Target, an HTH arsR-type domain-containing protein: MHEDQAVSALSALAHAQRLRVFRALVVAGLGGLTPSVVADQLGIARNALSFHLKELARAGLVSVEQQGRNLIYRADFSRMNGLLGYLTEHCCQGTPCEVSDPGACAKR

Starting antibody Fv: VH: QVQLVQSGAEVKKPGSSVKVSCKASGYTFTDYAISWVRQAPGQGLEYLGIIFTDLGITNYNEKFKGRVTITADKSTSTAYMELSSLRSEDTAVYYCARGELSGFGGFFGMDVWGQGTMVTVSS VL: DVVMTQSPLSLPVTLGQPASISCRSSQSLVFNKGLTFLYWFQQRPGQSPRRLIYKVSNRDSGVPDRFSGSGSGTDFTLKISRVEAEDVGVYYCMQDLYNRVTFGQGTKLEIK

Backbone model:
């Protein structure tokens, strides 16, 4: 993943409501969700949700598939994995860390 | 001590609903997901769904076609699974299991299990 | 969906002898550089499942060191170096990559 792509993804996630939208799509897994289901589950107005989905799509964090009259949004797990890899590439400054476990170096 | 304690056995008629509770103790409830798994007599394990307790976000196995509803009450540290339109093939032991919440989701592992709740569906 | 196939489904073993259970996934279980979401569970007769192994090879606390997990990508193995009477039960592999949880069919370990 290139630095510009990482900055774009981080900027898109740096909004509380948009982060919740992204997390709902991650939880939905490979099946994705329609905008109406996301709006209902999170209690977000449809116009605000549409804006957030567009911002996430522009950053490459979600994909959209048209199935007849429905739009199915999915988290892009390949893009997620790329971002995680970029952020943890030099984790712990060469000390042994669990780069294979997201958040290991952050030690909550 | 981390524990998941489930509600007692239930006998139900076809067409009715059952709601099983899972009370968590010994840890911060909103730091972990709760998933539900069932086991018909003599059969293997079958995943039903999960709730991410911090935001109440759920994911369900599509096999259950909207018959399953999973909820959580943060104030009592209790998760619930409701299965509607019961059939005889829904007779099973129902388990809740705890999973670690990851920042990107999808990695919860089922590290602690409840004792199970027998649900019998018969006329 | 990711299909998890266990072999064998029935495993009679003599006390004190080794046992080996195979689990094969229809897709790679690797998330990123070596992070692999494959787990093993033990269910003793009449009990709830108990997690033995997480992320391929990590033993949970309290799990005897005669249990070990290995494998990569799509092929995984649970080994018991020396079977004891308390090991009787059914063993399940599971994956939870991208919240699409699936279990193997189970392997029933019996003492012969």

The site is mostly helical. In the starting design, the second heavy-chain binding loop (CDR-H2) lies against target Arg20, Ala24 and Val27 and forms a salt bridge with Arg23. CDR-H3 and the light chain meet a patch comprising target Phe77, Met80, Asn81 and Leu84.

Antibody residues carry H: or L: for the heavy or light chain and are numbered sequentially along each; unprefixed residues belong to the target. All structures and binding outcomes here are predicted rather than measured.

## Candidate 1

What does H:Ile57→Val + L:Tyr98→Glu do to the starting design?

Prediction: The candidate ranks far lower, and the start remains the running best. H:Ile57 originally touches Ala24, Val27 and Leu42, while L:Tyr98, in CDR-L3, rests against Phe77. The mutant cannot be placed reliably. A charge may suit that aromatic neighbour poorly, but this pair does not isolate either mutation.

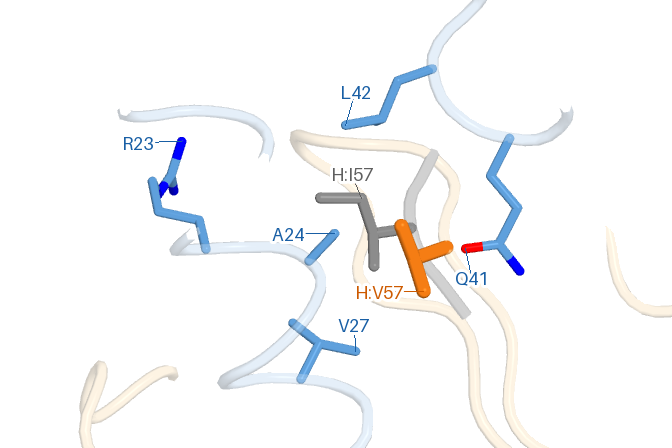
H:Ile57→Val, with the old side chain gray, the new one orange, and target residues including Ala24, Val27 and Leu42 blue. Here and below, any dashes link polar atoms that lie close in one sampled model; the description keeps to bonds found in a majority of the models.

## Candidate 2

How does H:Gly106→Leu, in CDR-H3, fare?

Prediction: It ranks higher and becomes the running best. Glycine has no lasting target contact, whereas leucine reaches Met80, plausibly burying more nonpolar surface. The pose also shifts, bringing H:Ile57 against Gln41 and letting the H:Gly103 backbone hydrogen-bond to Arg23.

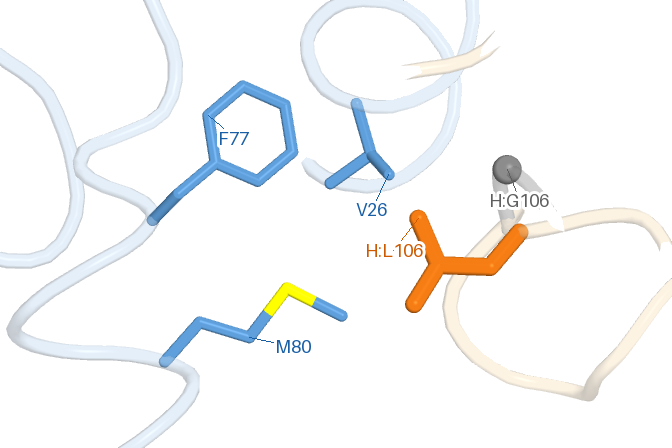
H:Gly106→Leu with target Val26, Phe77 and Met80.

## Candidate 3

What follows from L:Tyr98→His?

Prediction: The predicted effect is strongly negative, so tyrosine stays. Its ring lies against Leu30 and Phe77, and with histidine no dependable binding arrangement emerges. The smaller, more polar ring probably covers these hydrophobic residues less well.

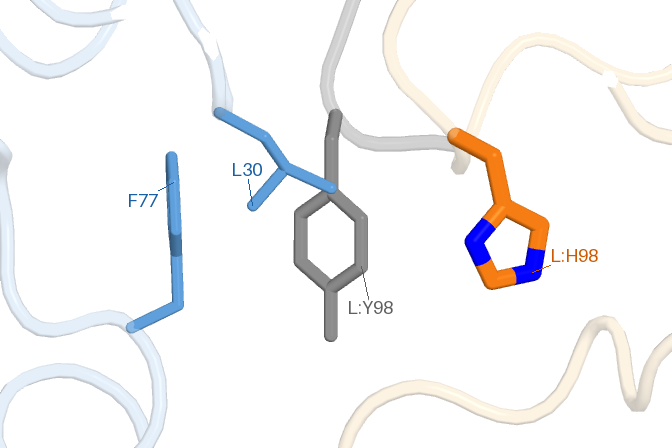
L:Tyr98→His, overlaid on the earlier pose, with target Leu30 and Phe77.

## Candidate 4

H:Phe104→Tyr adds a hydroxyl in CDR-H3. What is the effect?

Prediction: This is a much poorer predicted binder and is dropped. The ring keeps Met80 and Leu84 but loses Phe22, and the hydrogen bond from H:Gly103 to Arg23 disappears. Burying a hydroxyl in such nonpolar surroundings is likely costly.

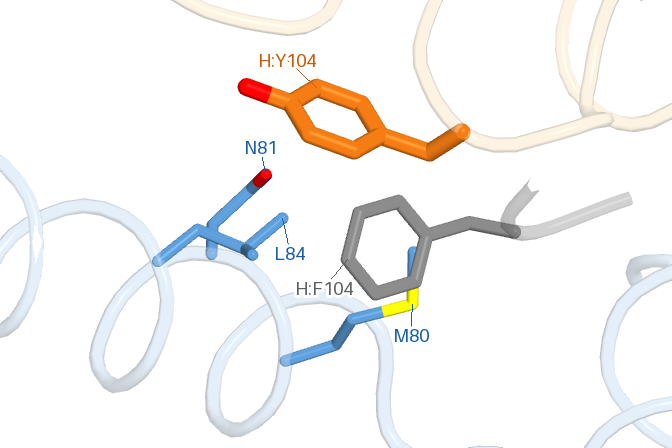
H:Phe104→Tyr, with the old binder overlaid on the new pose, beside target Met80, Asn81 and Leu84.

## Candidate 5

Where does L:Asn32→Tyr + L:Tyr98→Ile rank?

Prediction: It ranks far lower, and neither mutation is kept. In the running best, L:Asn32 of CDR-L1 hydrogen-bonds to Asn81, and L:Tyr98 covers Leu30 and Phe77. The candidate's placement is too uncertain to show whether added bulk, the lost ring or both are responsible.

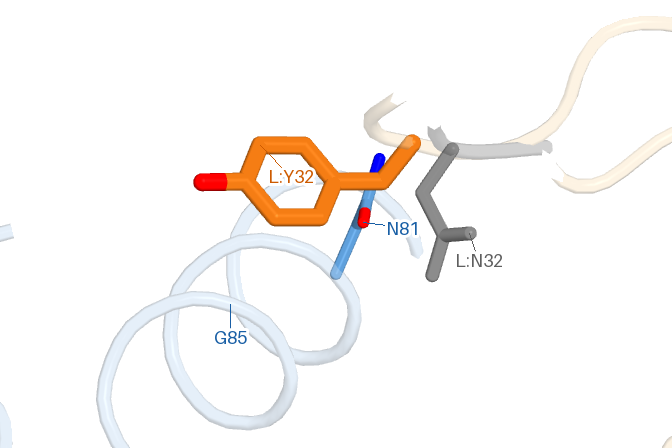
L:Asn32→Tyr, overlaid on the earlier pose, with target Asn81 and Gly85.

## Candidate 6

What happens with H:Phe108→His, in CDR-H3?

Prediction: The ranking is essentially unchanged, and the running best stands. Histidine gives up phenylalanine's contact with Ser100, and L:Asn32 loses its hydrogen bond to Asn81. Neither interaction appears to contribute much.

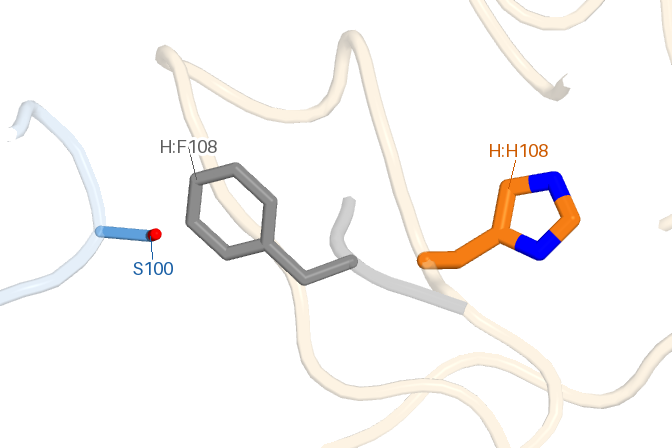
H:Phe108→His with target Ser100.

## Candidate 7

How does L:Phe31→His, in CDR-L1, compare?

Prediction: It is a far poorer predicted binder, so phenylalanine remains. That residue nestles among Phe77, Met80, Asn81 and Leu84, with its backbone hydrogen-bonded to Asn81. Histidine yields no trustworthy complex, suggesting that this patch needs a hydrophobic partner.

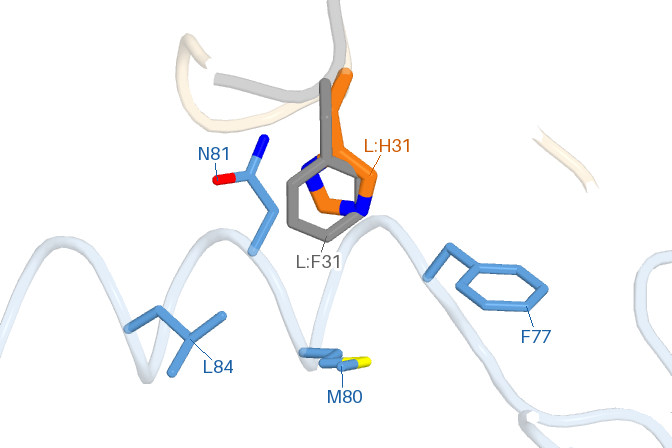
L:Phe31→His, overlaid on the earlier pose, with target Phe77, Met80, Asn81 and Leu84.

## Candidate 8

What does L:Asn32→Leu do?

Prediction: The predicted effect is about neutral, and the mutation is not kept. Leucine still touches Asn81 but trades the hydrogen bond for contact with Leu84 and Val99, while H:Leu55 leaves Arg23. These gains and losses may cancel.

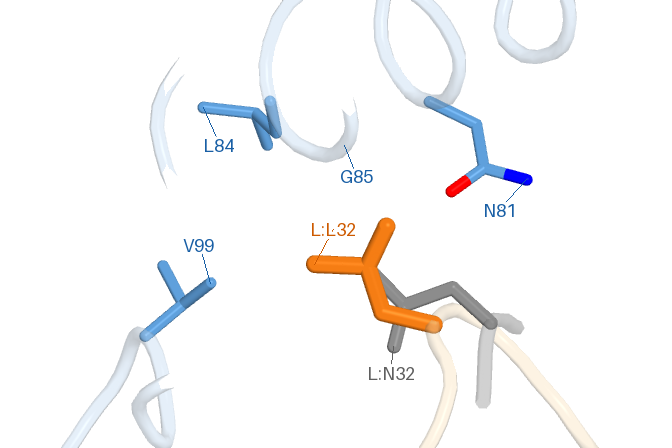
L:Asn32→Leu with target Asn81, Leu84 and Val99.

## Candidate 9

What comes of H:Ile57→Val + H:Gly103→Leu?

Prediction: The pair gives a better predicted binder, and both mutations carry forward. Valine retains isoleucine's contacts with Ala24, Val27 and Gln41, and leucine, in CDR-H3, retains glycine's backbone hydrogen bond to Arg23. The contacts do not explain the gain.

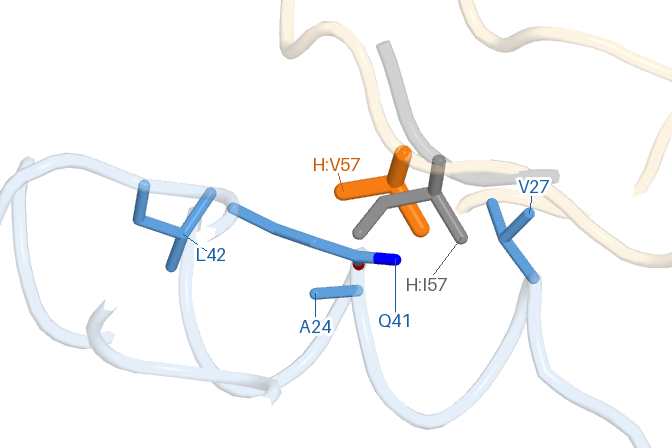
H:Ile57→Val with target Ala24, Val27 and Gln41.

## Candidate 10

How does H:Val57→Tyr + H:Glu100→Trp fare?

Prediction: It ranks lower and is set aside. Tyrosine keeps Ala24 and Val27, exchanges Gln41 for Arg23 and Leu42, and hydrogen-bonds to the Arg20 backbone. In CDR-H3, tryptophan reaches Ser100 and Pro102, where glutamate has no stable partner. However, H:Leu55 loses Leu42, and H:Phe104 loses Leu13 and Phe22, so the added bulk may disturb packing elsewhere.

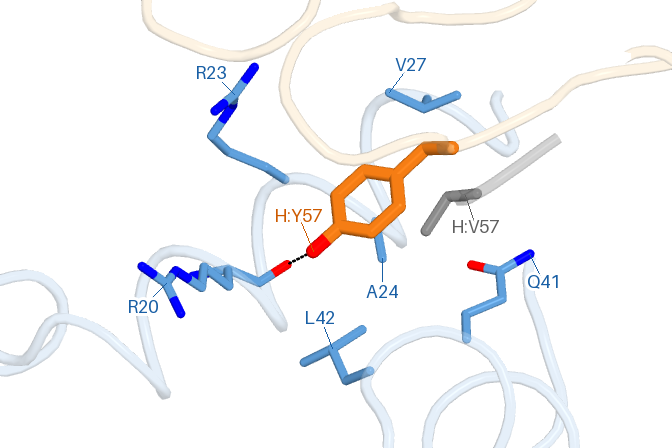
H:Val57→Tyr with target Arg20, Arg23, Ala24, Val27 and Leu42.

## Candidate 11

What is the effect of L:Tyr98→Glu alone?

Prediction: The candidate ranks far lower, leaving the running best in place. Glutamate touches Leu30 and Phe77, as tyrosine does, so the difference is probably chemical: a carboxylate sheds water there without finding a compensating charge.

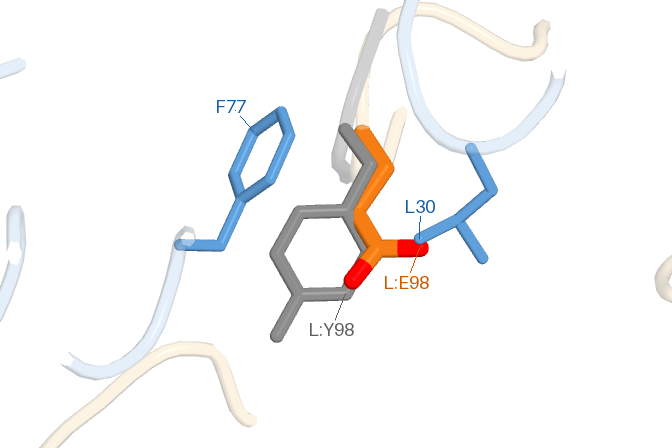
L:Tyr98→Glu with target Leu30 and Phe77.

## Candidate 12

Where does H:Phe108→Gln + L:Asn32→Arg land?

Prediction: The predicted effect is positive, making this the running best. Glutamine gives up the Ser100 contact. Arginine preserves the hydrogen bond to Asn81 and lays its long side chain against Asn81 and Leu84.

CDR-H3 contacts also change: H:Leu103 gains Leu84 and Val99, H:Phe104 exchanges Leu13 and Leu84 for Leu19, and H:Leu106 loses Val26. Arginine's combination of bonding and packing may help, but neither mutation can be credited alone.

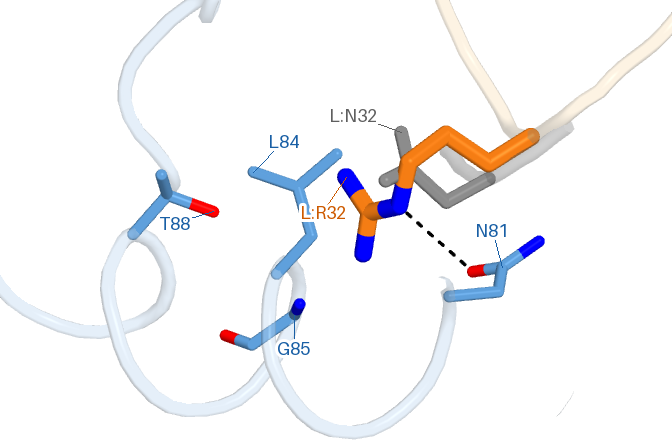
L:Asn32→Arg with target Asn81, Leu84 and Thr88.

## Candidate 13

What results from H:Leu101→His + L:Asn99→Asp?

Prediction: This much poorer predicted binder is discarded. Beforehand, H:Leu101 of CDR-H3 only grazes Arg23, while L:Asn99 of CDR-L3 hydrogen-bonds to the Val27 backbone. Afterwards, no reliable pose is found. Aspartate's side chain cannot donate a hydrogen bond to a backbone carbonyl, which could explain the drop, although histidine may contribute.

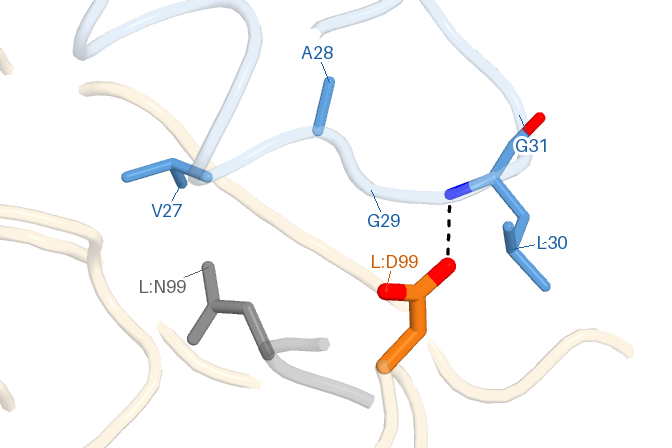
L:Asn99→Asp with target Val27, Ala28 and Leu30.

## Candidate 14

How does H:Val57→Ile + L:Arg32→Gly compare?

Prediction: It ranks about level with the running best, which stays. Isoleucine holds Ala24 and Val27 and swaps Gln41 for Arg23 and Leu42. Glycine loses arginine's interactions and merely brushes Asn81. Elsewhere, H:Leu106 regains Val26, H:Leu55 loses Arg23, and L:Phe31 loses its backbone hydrogen bond to Asn81. Both mutations may be tolerated, or one may offset the other.

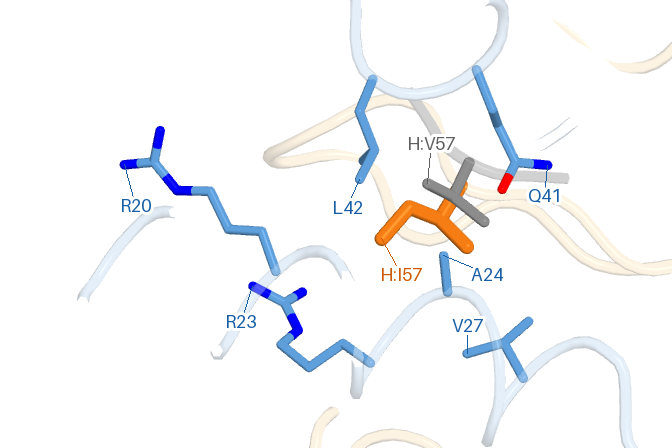
H:Val57→Ile with target Arg23, Ala24, Val27 and Leu42.

## Candidate 15

What happens with L:Arg32→Asn + L:Tyr98→Glu?

Prediction: The predicted effect is strongly negative, and neither mutation is adopted. Asparagine touches Asn81 but lacks arginine's hydrogen bond and Leu84 contact, while glutamate stays against Leu30 and Phe77. H:Phe104 trades Leu19, Arg23 and Val26 for Leu84. L:Asn99 gains a hydrogen bond to the Val26 backbone, and L:Arg100 meets Leu30. Given candidate 11, glutamate is the likelier cause of the drop.

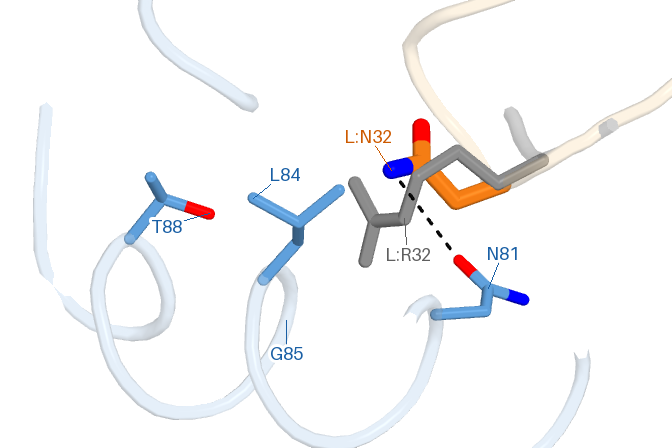
L:Arg32→Asn with target Asn81, Leu84 and Thr88.

## The design and its target

Candidate 12 is the overall best, ranking far higher than the start, with a confidently predicted interface. It carries H:Ile57→Val + H:Gly103→Leu + H:Gly106→Leu + H:Phe108→Gln + L:Asn32→Arg.

Its sequence: VH: QVQLVQSGAEVKKPGSSVKVSCKASGYTFTDYAISWVRQAPGQGLEYLGIIFTDLGVTNYNEKFKGRVTITADKSTSTAYMELSSLRSEDTAVYYCARGELSLFGLFQGMDVWGQGTMVTVSS VL: DVVMTQSPLSLPVTLGQPASISCRSSQSLVFRKGLTFLYWFQQRPGQSPRRLIYKVSNRDSGVPDRFSGSGSGTDFTLKISRVEAEDVGVYYCMQDLYNRVTFGQGTKLEIK

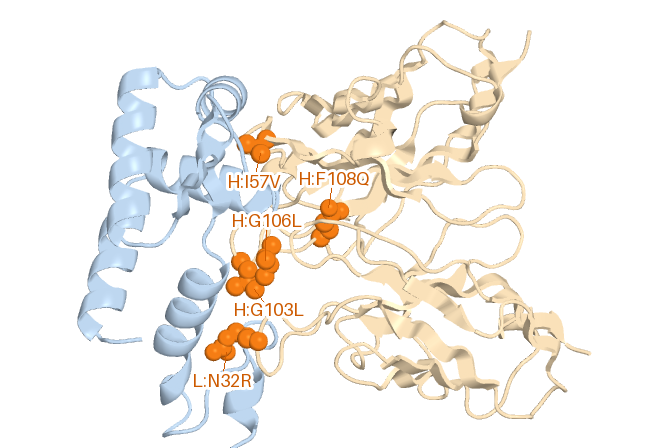
The whole final complex, with the target pale blue, the binder pale orange and side chains that differ from the start as orange spheres.

The predictions favor hydrophobic coverage anchored by aromatic rings: H:Phe104 against Phe22 and Met80, L:Phe31 against Phe77 and Met80, and L:Tyr98 against Leu30 and Phe77. H:Leu106 extends this coverage and helps on its own, while H:Leu103, introduced only in a pair, reaches Leu84 and Val99.

Around Val27, the favored design uses H:Phe52 and a compact aliphatic residue at H:57, with H:Asn59 and L:Asn99 hydrogen-bonding to the target backbone. Nearby, H:Asp54 pairs with Arg23, and H:Leu55 lies against Arg20 and Arg23. Positions L:32 and H:108 appear more permissive, with arginine and glutamine a favorable combination.

The predictions argue against making the aromatic anchors more polar or charged. Less certainly, because the evidence comes from paired mutations, they also disfavor an acid at L:99 and large rings at H:57 and H:100 together.